Sequence edits in a nanobody designed against a response regulator receiver

The target is a response regulator receiver from Desulfobulbaceae, possibly one domain of a larger protein.

Target sequence: MTIVFVAKNFSRFSILVTRLRREQDVELVPVATGAAGLEQLKNKRLDLVIVDEQLDDMSGVDFVKQLVKVNPLANTAIVGSLPDAEFHEVTEGLGVLMQLPPQPGERDAEALLAVLSKIFGLLQVPPKQEAA

Starting nanobody, numbered sequentially along the chain: QVQLVESGGGMVQPGGSLRLSCAASGFTISSAWMSWVRRAPGKGPEWVSSIKWRAGATLYADSVKGRFTISRDNAKNTLYLQMNSLKPEDTALYYCAKLYVDRKELKIDWGQGTQVTVSS

The predicted pose of the binder on its target:
């Protein structure tokens, strides 16, 4: 599993990163700016992009708006503090899985991993829909 | 309330073609992650294809690449699966599915399915 992390610095994310690294076969790739991220991730096969609320060169939301044009298959999460209704409005249709709080903890990492696990399970072994 | 209604299934000979439709209501298909999933007799569900989000990126299982095409008509709020060069192993009940995240949990809404039978 390859996770790309786009942020100016990573001090706020140490708990998140430590928890994600406990997972088997997880590669974390740090990227410092939105522009570097867009260039490095163009048509790249990856499992998740986490982007900070604000980068030196663009916002996290603007980064995702541009990312979907060059890597529309990437799953994304955005760090931020928007109210849920506003977050859903500004990210509608962009493929953002969730907003992470400004200092995300182990529970946030676990929620994100659980969503990814279900996505990968569908793509390999679909859920038991007949029971529903 | 979300509803997904599949149609377009039927019987066809090997090498033939069918077009499946999934009429959606209760949400905007152009902003959604939509998938086709099939269940062959005596087997578990198998993911077939997806069209993801507003950008509309498409994904295919290796077993159908080059033969199947997923698409949507956003004005009709309808998802399609064009199936060409059909093989007996494509025989299955085909489901339309909507994937979304709610309260940090992945959820799936399913249609009732449409039967595709490929036999000589």
């Amino acid at each position: 599993m390859t996770i790309v992390f786009v942020a100016k610095n990573f001090s706020r994310f140490s708990i998140l990163v430590t928890r994600l690294r406990r997972e088997q076969d997880v590669e974390l790739v740090p990227v410092a700016t939105g522009a570097a991220g867009l260039e490095q991730l163009k048509n790249k096969r990856l499992d998740l992009v986490i982007v900070d609320e604000q980068l030196d060169d663009m916002s996290g939301v603007d980064f995702v708006k541009q990312l979907v044009k060059v890597n529309p298959l990437a799953n994304t999460a955005i760090v931020g503090s928007l109210p849920d209704a506003e977050f859903h409005e500004v990210t509608e249709g962009l493929g953002v899985l969730m907003q992470l709080p400004p200092q995300p903890g182990e529970r946030d990492a676990e929620a994100l991993l659980a969503v990814l696990s279900k996505i990968f399970g569908l793509l390999q072994v679909p859920p038991k829909q007949e029971a529903a | 309330q979300v509803q997904l209604v599949e149609s377009g299934g039927g019987m066809v000979q090997p090498g033939g073609s069918l077009r499946l439709s999934c009429a959606a209501s209760g949400f905007t298909i152009s902003s959604a992650w939509m998938s086709w999933v099939r269940r062959a007799p005596g087997k578990g569900p198998e993911w077939v294809s997806s069209i993801k989000w507003r950008a509309g990126a498409t994904l295919y299982a290796d077993s159908v690449k080059g033969r199947f095409t997923i698409s949507r008509d956003n004005a009709k709020n309808t998802l399609y699966l064009q199936m060409n060069s059909l093989k007996p192993e494509d025989t299955a009940l085909y489901y339309c599915a909507k994937l979304y995240v709610d309260r940090k949990e992945l959820k799936i809404d399913w249609g009732q399915g449409t039967q595709v039978t490929v036999s000589s």

All structures and effects on binding are computed predictions, not measurements.

Mutant 1. I29V and S31D alter the binder's CDR1, where I29 makes no steady target contact and S31 only grazes target loop residues E92 and G93. The modelled interface improves, and both edits enter the parent sequence. V29 makes no steady contact either, while D31 rests against target G93, close to the like charge of E92. The pose shifts, and the binder framework loses contacts from P45 to target P126 and from W110 to target Q129. The new packing may outweigh these costs, but neither edit is tested alone.

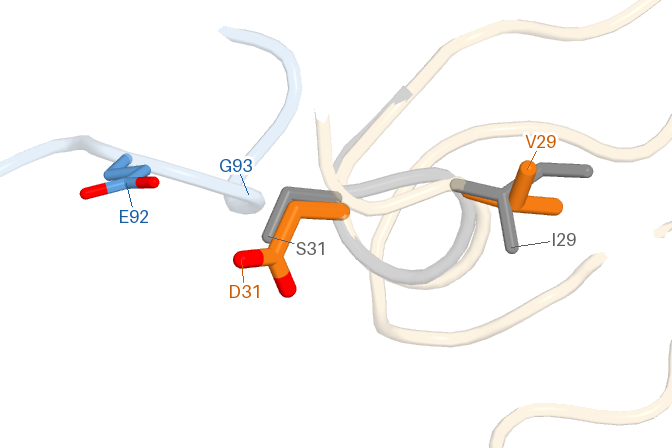
S31D and I29V with target E92 and G93; old side chains are gray, new ones orange and target residues blue. Here and below, any dashes link polar atoms that lie close in one sampled model; the description keeps to bonds found in a majority of the models.

Mutant 2. L99I and V101Y change CDR3, where L99 contacts target L122 and V101 contacts target L97 and V115. The pair is expected to reduce affinity greatly and is discarded. No reliable binding pose emerges, so contacts cannot show which edit is responsible.

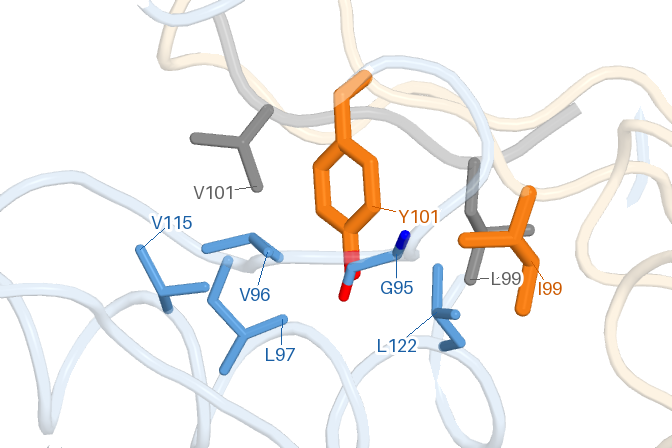
V101Y and L99I with target L97, V115 and L122.

Mutant 3. A57V in CDR2 accompanies L99I. Binder A57 lies against target loop residues P72 and L73, and L99 against L122 on a target helix. Predicted affinity is essentially unchanged, and the parent sequence stands. Both new side chains keep the same partners, as suits conservative hydrophobic replacements, although the pose shifts and binder K52 loses its hydrogen bonds to the target.

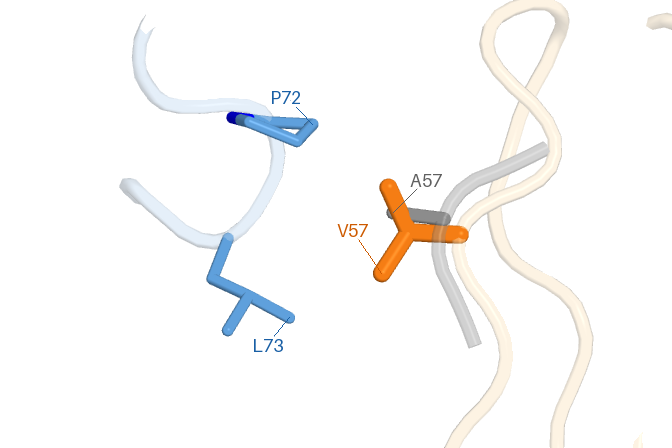
A57V with target P72 and L73.

Mutant 4. K52R is paired with A57V. In CDR2, K52 hydrogen-bonds to target N75 and the L73 backbone, while A57 touches target P72 and L73. The modelled interface deteriorates, and neither edit is kept. R52 and V57 reproduce these interactions in a shifted pose, so the contacts do not explain the decline.

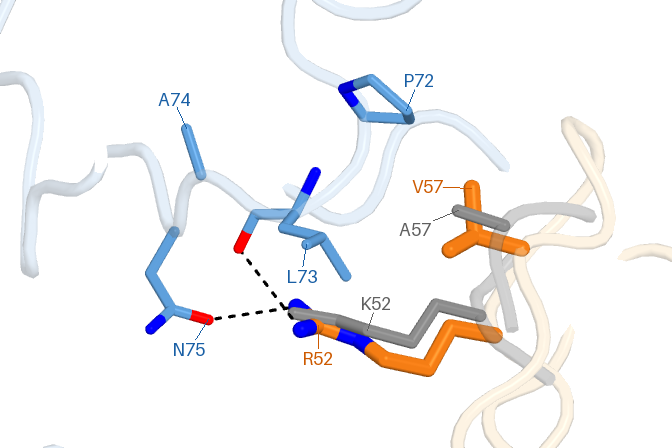
K52R and A57V with target P72, L73, A74 and N75.

Mutant 5. A57V and V101Y enlarge the binder side chains that meet target P72 and L73, and target L97 and V115, respectively. A large reduction in affinity is expected, leaving the parent sequence unchanged. The binder cannot be placed with confidence. Mutant 2 shares V101Y, suggesting that tyrosine fits poorly in this parent's context.

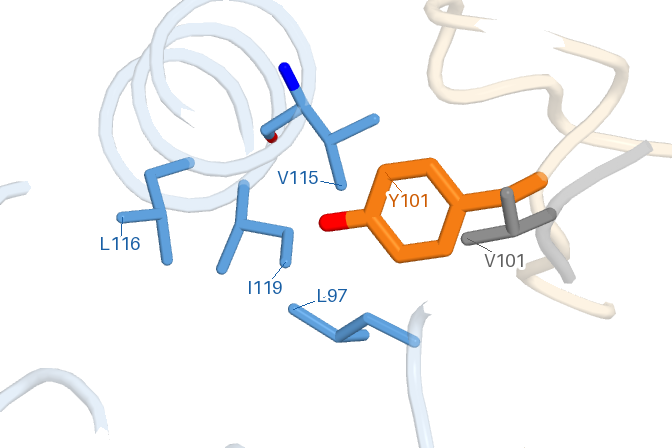
V101Y, laid onto the parent's pose, with target L97, V115, L116 and I119.

Mutant 6. D31L replaces the binder aspartate beside target E92 and G93, and K52H the lysine bonded to target L73 and N75. The modelled interface deteriorates sharply, and the edits are dropped. No dependable pose remains. Histidine may be too short to make the lysine's hydrogen bonds, although D31L could also be responsible.

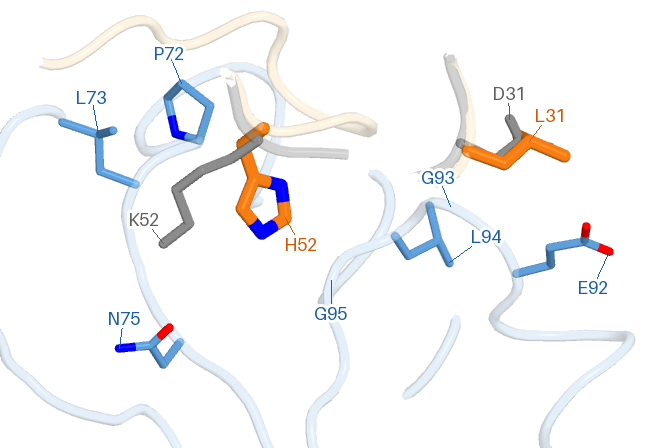
K52H and D31L, laid onto the parent's pose, with target L73, N75, E92 and G93.

Mutant 7. K52R and L99I edit the binder's hydrogen-bond donor to target L73 and N75 and its contact with target L122. Together they are expected to enhance affinity, and both join the parent sequence. R52 and I99 retain those partners as the pose shifts. Neither edit helps when paired with A57V, so the gain may reflect a subtle, context-dependent fit that the contacts do not reveal.

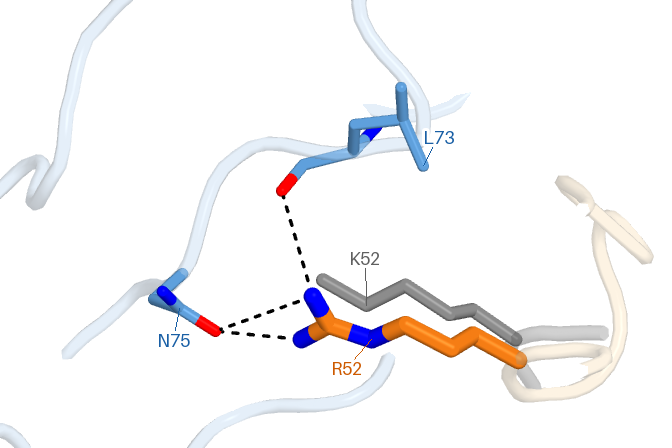
K52R with target L73 and N75.

Mutant 8. V101Y and D102P change adjacent CDR3 residues: V101 touches target L97 and V115, whereas D102 has no steady partner on the target. The modelled interface improves, and both edits are carried forward. Y101 keeps the valine's contacts and also reaches target V96 and I119, while binder K104 loses contact with target A111. Proline restricts the backbone and may orient the ring over this hydrophobic patch. The inherited pairing of R52 and I99 could also explain the contrast with mutants 2 and 5.

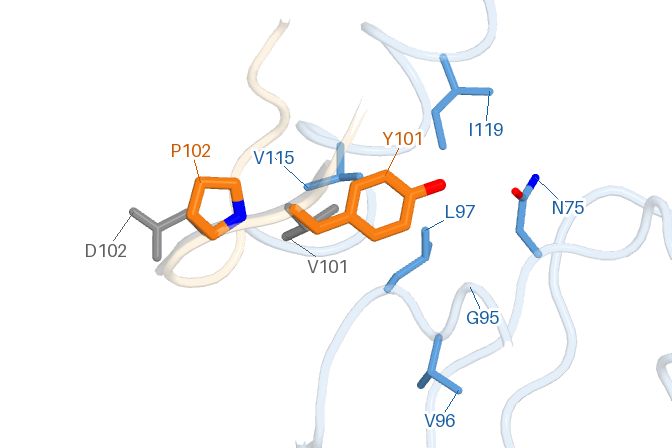
V101Y and D102P with target V96, L97, V115 and I119.

Mutant 9. W53T and A55V alter CDR2, where W53 covers target L94 and G95 and A55 lightly brushes target V68 and P72. These edits are expected to reduce affinity strongly and are not retained. The binder has no well-defined pose. Threonine probably cannot replace the broad ring against the target loop, though added bulk at binder position 55 may contribute.

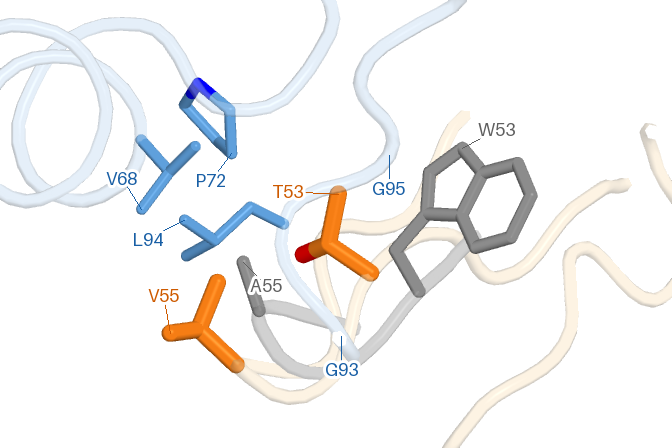
W53T and A55V with target V68, P72, L94 and G95.

Mutant 10. D31L and W53N replace the binder residues resting on target G93 and on target L94 and G95, respectively. The modelled interface deteriorates severely, so the parent sequence stays. No credible pose is found. Loss of the tryptophan is again a plausible cause, but D31L also appears in unfavorable mutant 6.

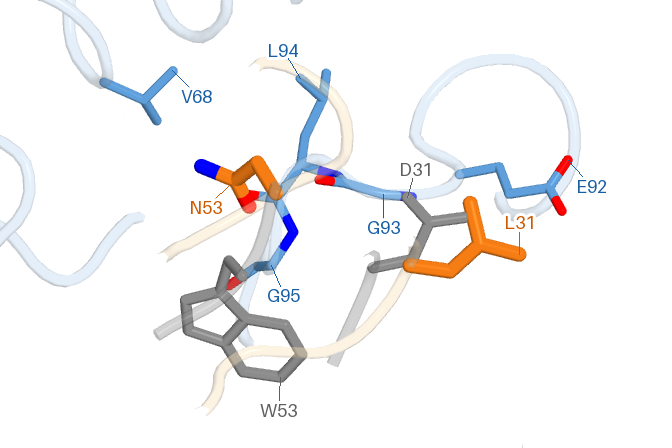
W53N and D31L with target E92, G93, L94 and G95.

Mutant 11. Y101K and L106Y change CDR3, where Y101 spans target V96, L97, V115 and I119, and L106 meets target helix residues K118 and I119. Affinity is expected to fall steeply, and the mutant is set aside. Its placement on the target is uncertain. Lysine may bring an unpaired charge into a nonpolar patch, and tyrosine may crowd the helix.

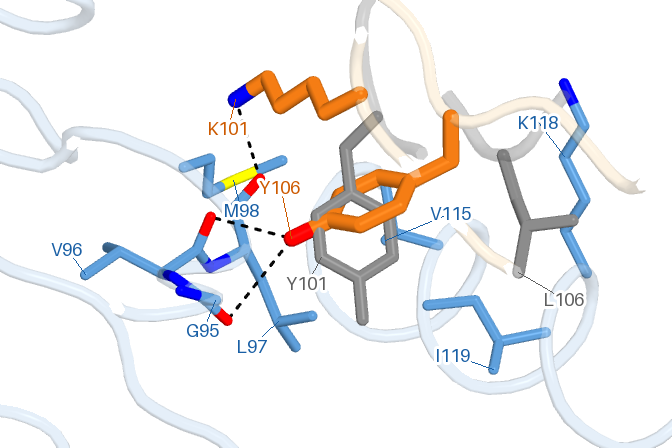
L106Y and Y101K with target V96, L97, V115, K118 and I119.

Mutant 12. Y101R and L106H edit the same binder positions, which face the target's hydrophobic patch and its K118 and I119. A marked deterioration of the modelled interface follows, and neither edit is adopted. Again there is no reliable pose. Both replacements are more polar than the originals, which probably suits this surface poorly.

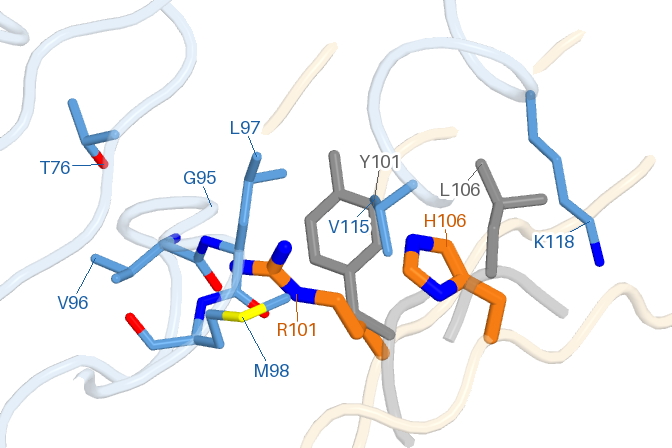
Y101R and L106H, laid onto the parent's pose, with target V96, L97, V115 and K118.

Mutant 13. A57L enlarges the binder residue against target P72 and L73, and Y101W the ring over target V96, L97, V115 and I119. The combination is expected to reduce affinity substantially and is rejected. No binding mode is resolved with confidence. Both side chains are hydrophobic, so excess bulk at either site is a possible cause.

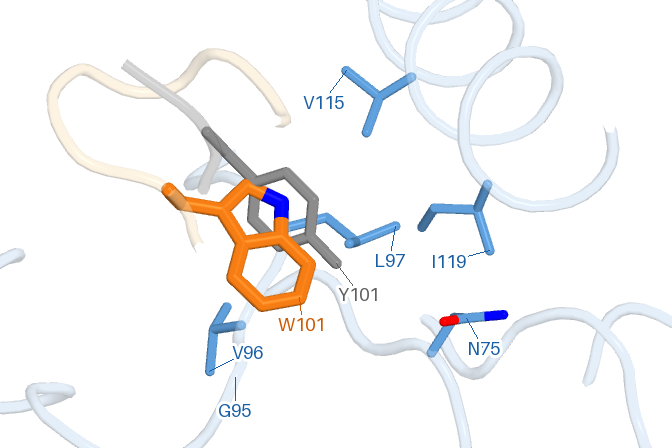
Y101W with target N75, V96, L97, V115 and I119.

Mutant 14. A55G removes a binder methyl group that skims target V68 and P72, while Y101F removes the hydroxyl from the ring on the target's hydrophobic patch. The modelled interface deteriorates greatly, and the parent sequence is retained. Without a trustworthy pose, the cause is unclear. The hydroxyl may matter, although Y101 shows no hydrogen bond to the target, or glycine may make CDR2 too flexible.

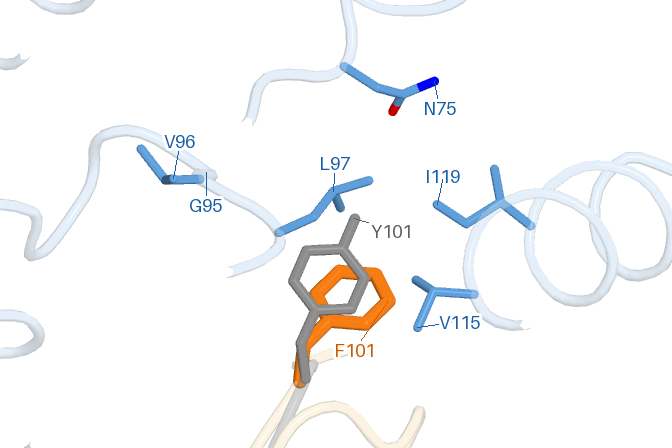
Y101F with target N75, V96, L97, V115 and I119.

Mutant 15. D31Y and R54Y both face one target loop. Binder D31 touches target G93 near E92, while binder R54 hydrogen-bonds to both residues' backbones and lies against G93. Predicted affinity is much reduced, and the edits are discarded. Y31 contacts target E92 and G93, whereas Y54 keeps only the backbone-to-backbone bond with G93. Losing the arginine's other interactions probably outweighs any relief of charge repulsion, though the edits are not separated.

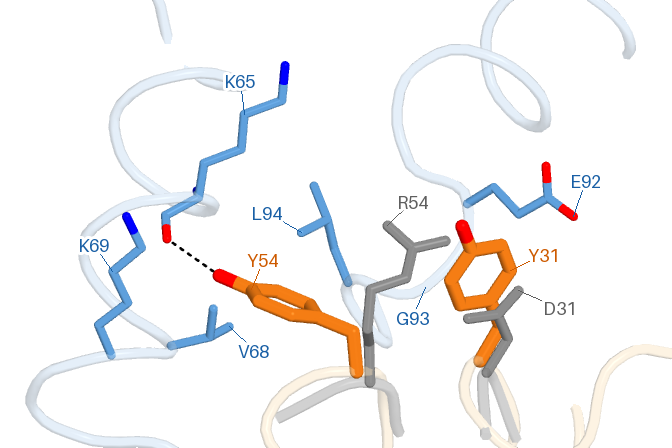
R54Y and D31Y with target V68, E92, G93 and L94.

The best design is mutant 8, which carries I29V, S31D, K52R, L99I, V101Y and D102P. Its interface is modelled with confidence, and the edits together are expected to enhance affinity greatly over the starting nanobody.

Final sequence: QVQLVESGGGMVQPGGSLRLSCAASGFTVSDAWMSWVRRAPGKGPEWVSSIRWRAGATLYADSVKGRFTISRDNAKNTLYLQMNSLKPEDTALYYCAKIYYPRKELKIDWGQGTQVTVSS

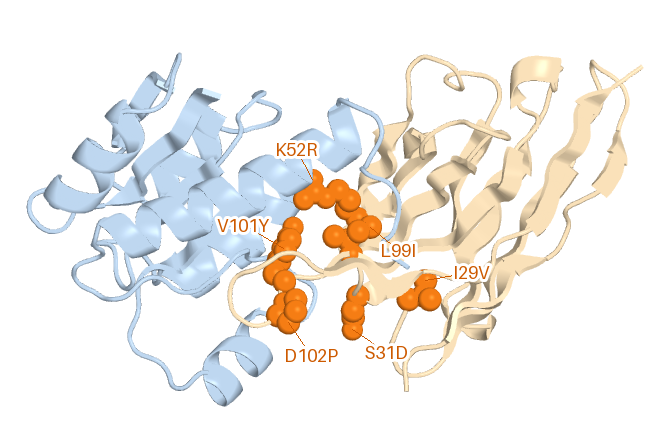
The final complex, with the target pale blue, the binder pale orange and side chains that differ from the start as orange spheres.

The predictions favor hydrophobic coverage of the target helix from V115 to L123 and the nearby V96 and L97. Binder W33, W47, L59, I99, Y101 and L106 supply it. Tyrosine is favored at binder position 101, but is seen to succeed only alongside P102, R52 and I99. Binder K104 adds a salt bridge to target D108 and a hydrogen bond to the target's Q99 backbone.

Along the target loops, the predictions favor long hydrogen-bond donors, with binder R52 reaching the adjacent strand residue N75 and binder R54 the backbone of target E92. They also favor the binder's broad W53 ring on target L94 and G95, its small A57 against target P72 and L73, and its D31 beside target G93. They disfavor shrinking binder W53, replacing R54 with tyrosine, or placing positive charge or tryptophan at position 101, and even phenylalanine there is not a safe substitute. Each of these cautions rests on paired edits, so the role of any single residue remains an inference.